# Antibody mutations at the surface of a BRCT domain

The target is the BRCT domain of DNA ligase 3 from *Dictyostelium discoideum*.

Target sequence: PSLPIFEDVNAVIDSKTIDQVDVKRLINSIKTMGGRVSDKWQQVGIGKTTHLICNGMSDLYLHVDRLGGTIVLPNWVDQCFGSDKLLPLHEDYI

Starting antibody Fv, numbered sequentially along each chain: VH: QVQLQQWGAGLLKPSETLSLTCAVYGGSYESAYLSWIRQPPGKGLEWIGEIVYSGSTNYNPSLKSRVTMSVDTSKNQFSLKVSSVTAADTAVYFCARDDLFNDEEDVWGKGTTVTVSS VL: QSVLTQPPSASGTPGQRVSISCSGSSSNIGRYLVWWYQQLPGTAPKLLIFDNNKRPSGVPDRFSGSKSGTSASLAISGLRSEDEADYYCAAWDLSTNIDVFGTGTKVTVL

Co-folded model of the target and the binder:
């Protein structure tokens, strides 16, 4: 009700670098903050993804990095959720 | 679209191991959460546990010591075992598949009645 | 074990509105999304509402969900005889890291 801070966030979670328990928690947190979670990176158009949540190197990481997309660690999601604020991307989150 | 079929032995004696299997037709492997839920006669739903195709599991703490789930990716099947059954394990057991990214793919099997006799 | 509390029964006459409450805690409903399931007699549960208030394709708009604080509510407007079923809320619970179901509500159409 008071957490629309991710309303412009459409995230992809790299389940190959993030433990299964953490994936479920991250999806729940993103949706609760008003965001969307997609299964594929979409660079343009309706349904464009905005953030890759990733905890290491992967083919998906390299793909999104090459496109200039925003890649963040799970901790960014967790800290936004815990503080009820859309936190700026600090180097500890990327 | 996503469909589940489930089977297994329905009549057990105390101390035996309950073993049920569920086949999944359709949907993505990588986004699927596969679960078992049971419902004793005339009572509500109890979540037993979940498994993903990588083999990772998460179990209801009240049942964890007796429960094992597994997945056979070559057959797109997942299974439940409950050891040391008693009459308290008598229930209809449902398998279910949820999708991480498409909440409308929350689909349940038809259920398997399991009775633990004396 | 954490559980979501629902009234055991609710009833109405055709055309009336019935509401079902679902009471949880800050570790589940208070912070996280709520689902609702409909279980017709002799059948498996079917998803009725997800993400607090969204309806899957094929679910009539006379079913609606809402959430306030640590409680959620399912409303059935224009009650019909085919709505006679058991209804369960569900939510993820942070403290146990599992999905939990409500105790269930039997809706009777008089």

All structures and changes in binding described here come from computation, not experiment.

## VH CDR-H1 and CDR-H2

The first mutant combines VH E30S and VH S56E, and computed binding goes up. Neither Glu30 nor Ser30 keeps steady contact with the target, while Glu56 rests against target Gln20 as Ser56 did. Elsewhere, VH Leu100 gains a backbone hydrogen bond to target Lys31 and VL Leu33 reaches target Thr32, although VH Tyr33 loses its hydrogen bond to the target Gln20 backbone. Neither mutation can be credited alone. Both pass into the template, the best design so far and the basis for each new mutant.

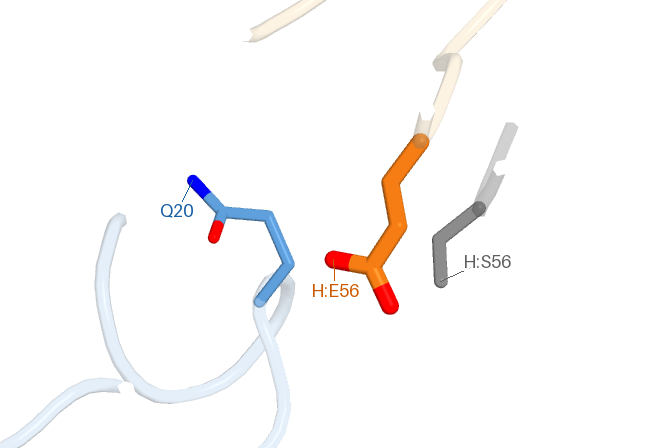
VH S56E beside target Gln20, with the old side chain gray, the new one orange and target residues blue. These views use one predicted model apiece and draw its polar contacts as dashes; the description keeps to bonds found in a majority of the models.

For VH V52T, the predicted effect is positive. Val52 lies against target Gln20, whereas Thr52 has no lasting target contact. VH Tyr33 now meets target Ile27, and VH Phe101 leaves target Val37 and Asp39. Trading a methyl for a hydroxyl may suit a position near a polar glutamine, but the contacts give no clear cause. Thr52 joins the template.

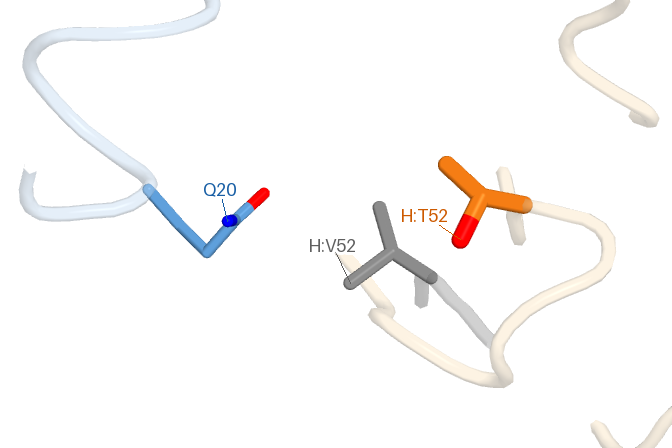
VH V52T beside target Gln20.

VH S31R is computed to be unfavorable. Serine and arginine both only graze target Asp39, so the added positive charge earns no salt bridge. VH Tyr33 also loses target Ile27, which may outweigh the packing gained elsewhere.

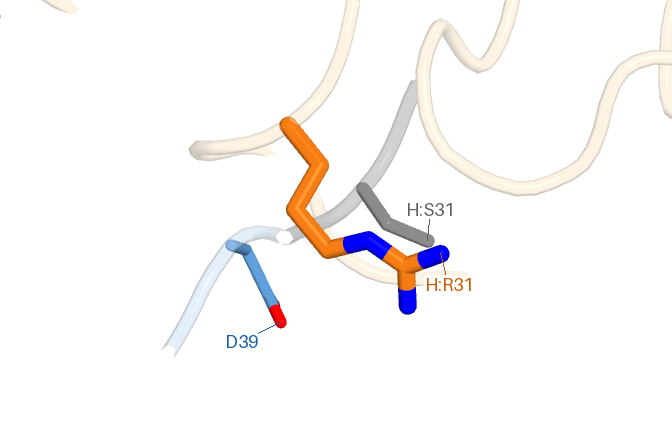
VH S31R with target Asp39.

## VL CDR-L1 and VH CDR-H1

Pairing VH S28A with VL R31P leaves computed binding about level. Ala28 gives up serine's faint contact with target Asp39. Pro31 settles against target Phe81, where arginine only brushed that ring and target Thr32. The template takes neither mutation.

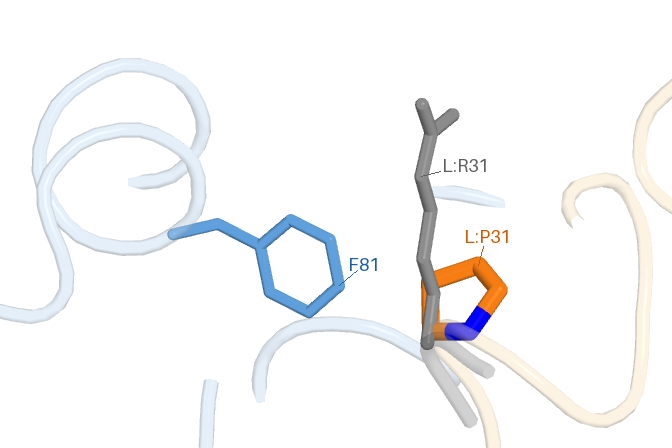
VL R31P with target Phe81.

On its own, VL R31T is expected to make little difference. Threonine, like proline, lies against target Phe81 without a clear advantage over arginine. The position appears to tolerate quite different side chains, and the template keeps Arg31.

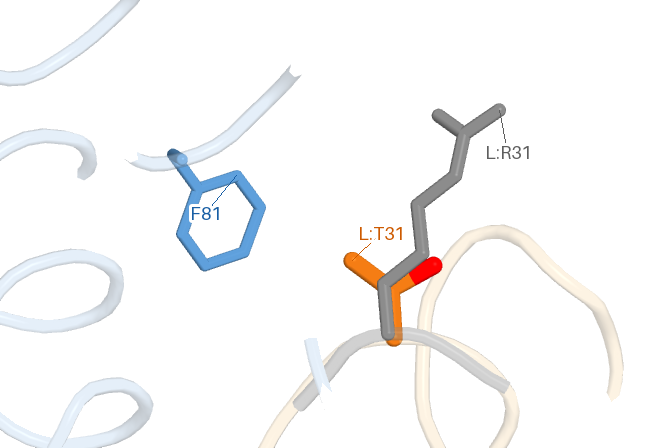
VL R31T with target Phe81.

## Around target Lys24 and Ile27

The VL N97L mutant is inferior by the score. Asn97 packs against target Lys24, while leucine meets target Val21 instead. The new hydrophobic contact does not compensate, even with an added salt bridge from VL Asp99 to target Lys24. A neutral, polar side chain may fit this spot better.

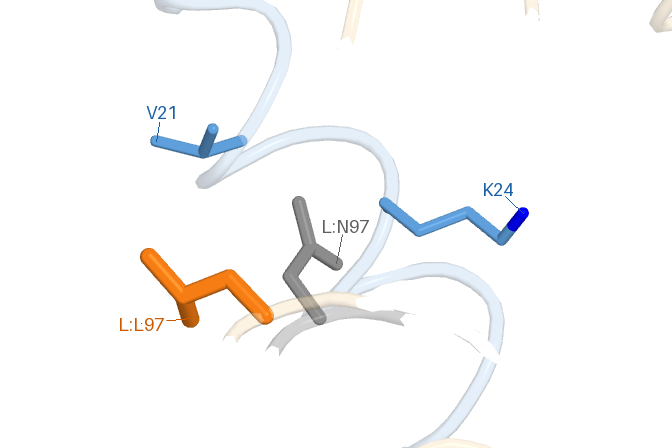
VL N97L with target Val21 and Lys24.

With VH E50Q, computed binding goes down. Glu50 forms a salt bridge with target Lys24, and the similarly shaped but uncharged glutamine offers only a hydrogen bond. VL Asp99 picks up a salt bridge to that lysine, yet the loss remains, suggesting that the charge is useful at VH position 50 itself.

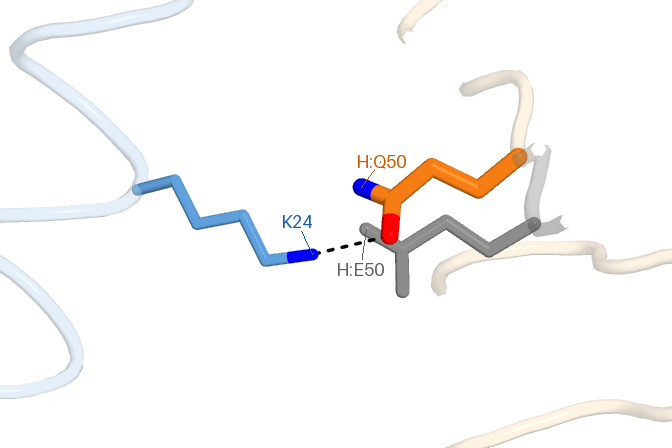
VH E50Q with target Lys24.

VL N97D has a strongly negative predicted effect. An acid might seem a natural partner for target Lys24, but Asp97 loses asparagine's contact with it and merely skims target Val21. The antibody shifts, separating VH Tyr33 from target Ile27 and breaking the backbone hydrogen bond from VH Leu100 to target Lys31. Nearby opposite charges do not necessarily pair.

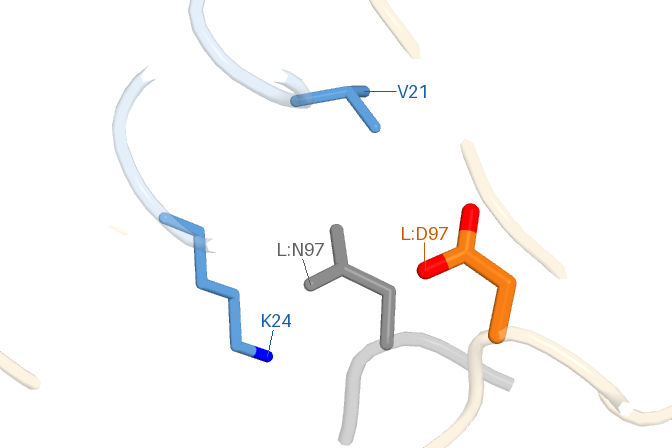
VL N97D with target Val21 and Lys24.

VH L100W is expected to hurt. Leucine contacts target Ile27 and Val37. Tryptophan keeps Ile27 and the backbone hydrogen bond to target Lys31, but exchanges Val37 for packing against target Asn28 and Lys31. The smaller, branched leucine probably matches the two aliphatic target residues better.

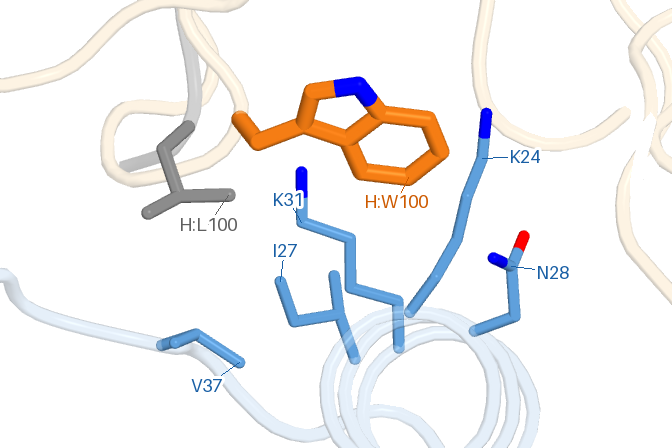
VH L100W among target Lys24, Ile27, Asn28, Lys31 and Val37.

Computed binding goes down sharply with VL W92I. The broad indole spans target Lys24, Arg25 and Asn28, whereas isoleucine reaches only Lys24. The binding geometry changes, VH Tyr33 loses target Ile27, and VH Glu56 approaches the like-charged target Asp19. The large ring seems to help seat the whole antibody.

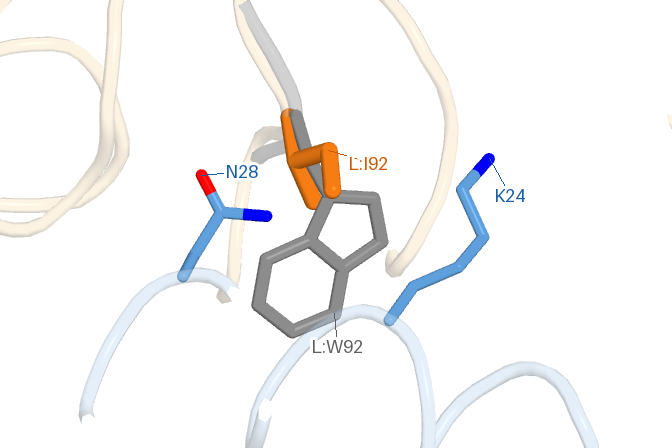
VL W92I with target Lys24 and Asn28, the old binder superimposed on the new pose.

VH E50Y is computed to be highly unfavorable. No reliable binding arrangement emerges, so the tyrosine's contacts cannot be read. It removes the charge that paired with target Lys24, and its bulk may explain why it fares worse than glutamine.

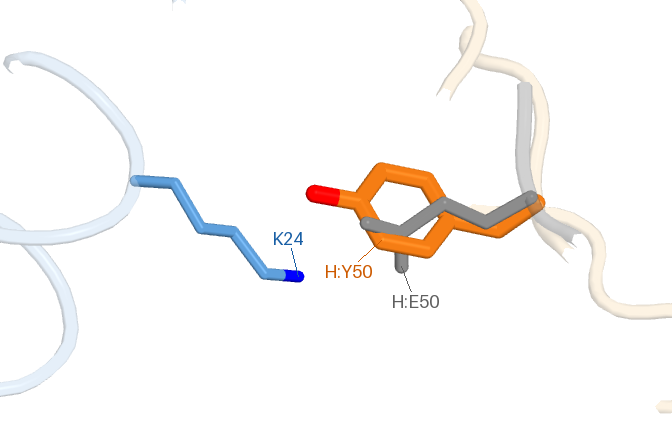
VH E50Y with target Lys24, the mutant superimposed on the template's pose.

For VH E50D, the predicted effect is neutral. Aspartate is one methylene shorter but preserves the salt bridge to target Lys24. Taken together, the mutations here suggest that negative charge matters more than exact length. The template retains Glu50.

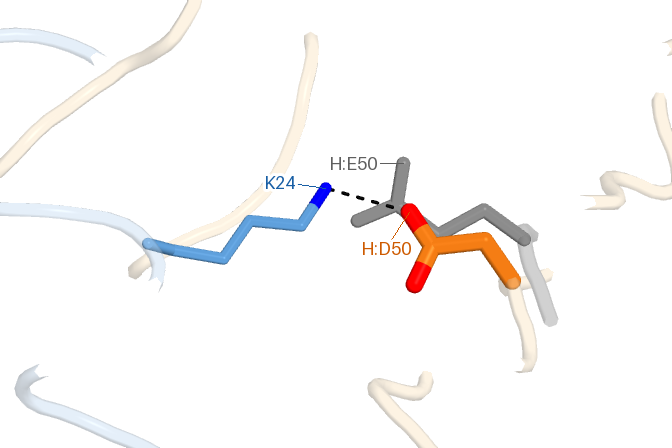
VH E50D with target Lys24.

The double mutant carrying VH S30R and VH Y33G is far inferior by the score. In the current template, Ser30 hydrogen-bonds to target Asp39, which Arg30 hardly contacts. Gly33 has no side chain to replace tyrosine's packing against target Ile27, and may also loosen the loop. Either mutation, or both, could be responsible.

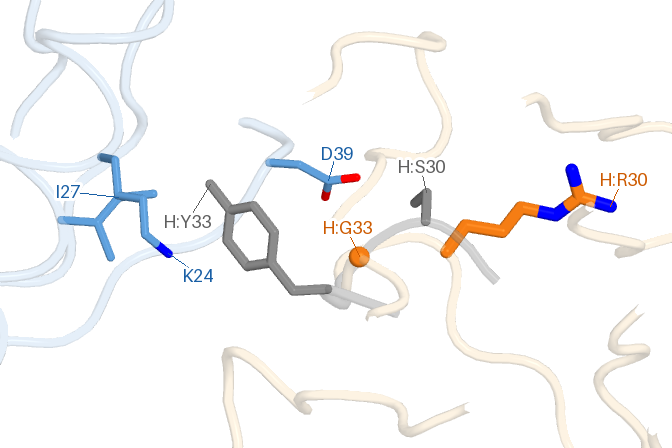
VH Y33G and S30R with target Lys24, Ile27 and Asp39.

## From target Lys31 to Asp39

VL L33P is expected to hurt severely. Leu33 lies against target Lys31 and Thr32, but the mutant cannot be placed on the target with confidence. Proline restricts the backbone and lacks an amide hydrogen, so it may distort the loop as well as remove leucine's packing.

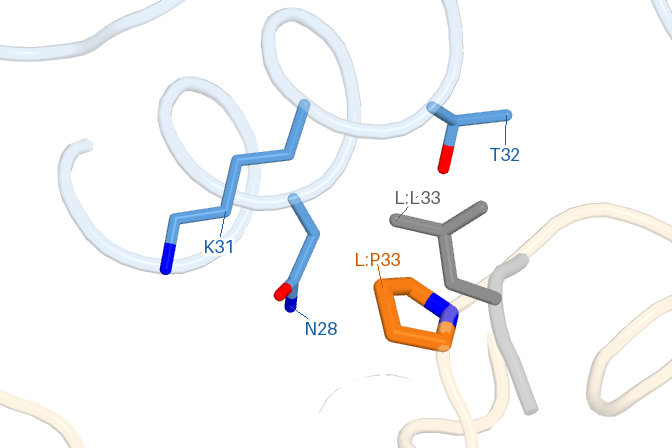
VL L33P with target Asn28, Lys31 and Thr32.

With VL L33F, computed binding also goes down steeply. Phenylalanine touches target Lys31 and Thr32 just as leucine does, so the contacts do not explain the loss. Leucine's particular size and shape may matter more than hydrophobicity alone.

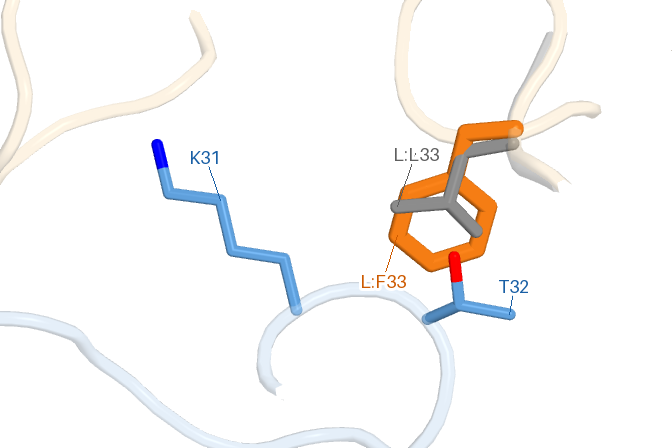
VL L33F with target Lys31 and Thr32.

VH F101Y is computed to be favorable. Phe101 contacts target Arg36 and Ser38. Tyrosine keeps only Arg36, while neighboring VH Leu100 extends its packing to target Ser38 and Asp39. No hydrogen bond to the target appears for the new hydroxyl, so the benefit may come from how the loop settles. Tyr101 enters the template.

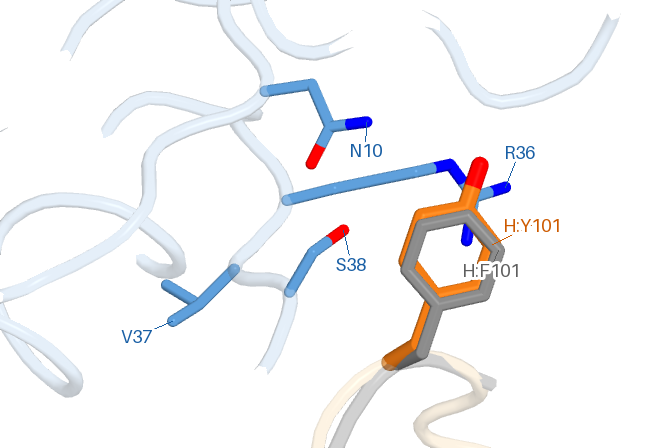
VH F101Y with target Asn10, Arg36, Val37 and Ser38.

On this template, VH L100Y has a negative predicted effect. Tyrosine keeps the backbone hydrogen bond to target Lys31 and packs against that residue and target Ile27, but surrenders leucine's contacts with target Val37, Ser38 and Asp39. VH Tyr101 takes over those residues and leaves target Arg36, and VH Ser30 loses its hydrogen bond to target Asp39. As with tryptophan, an aromatic ring seems a poorer fit, so Leu100 stays.

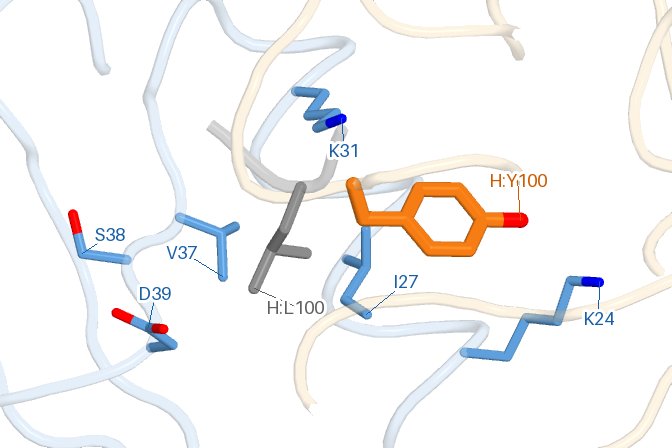
VH L100Y among target Lys24, Ile27, Lys31, Val37, Ser38 and Asp39.

## The whole interface

The best design carries VH E30S, V52T, S56E and F101Y, with VL unchanged. It is far superior to the start by the score, and its interface is predicted with confidence.

Final sequence: VH: QVQLQQWGAGLLKPSETLSLTCAVYGGSYSSAYLSWIRQPPGKGLEWIGEITYSGETNYNPSLKSRVTMSVDTSKNQFSLKVSSVTAADTAVYFCARDDLYNDEEDVWGKGTTVTVSS VL: QSVLTQPPSASGTPGQRVSISCSGSSSNIGRYLVWWYQQLPGTAPKLLIFDNNKRPSGVPDRFSGSKSGTSASLAISGLRSEDEADYYCAAWDLSTNIDVFGTGTKVTVL

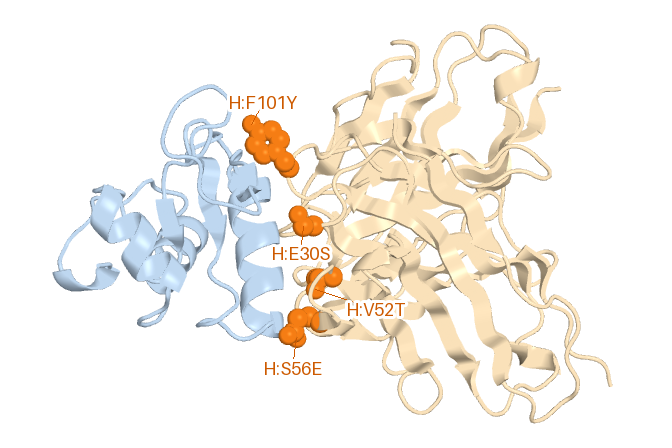
The final complex, with the target pale blue, the binder pale orange and side chains that differ from the start as orange spheres.

Along the target's helical surface, the predictions favor an acid, glutamate or aspartate, at VH 50 to pair with target Lys24. They also favor the broad VL Trp92 across target Lys24, Arg25 and Asn28, VL Leu33 against target Lys31 and Thr32, and a neutral asparagine at VL 97. VH Asp103 forms a salt bridge with target Lys31, though no mutant tests it.

Toward the target's strand and loop, the preferred pair is VH Leu100, spanning target Ile27 and Val37 through Asp39, and VH Tyr101 against target Arg36. VH Ser30, Tyr33 and Glu56 meet target Asp39, Ile27 and Gln20 respectively, but their support comes only from double mutants. Threonine is preferred to valine at VH 52, while VL 31 is permissive.

The predictions argue against removing the charge at VH 50, shrinking VL Trp92, or placing large aromatics at VH 100. They also disfavor proline or phenylalanine at VL 33, leucine or aspartate at VL 97, and arginine at VH 31.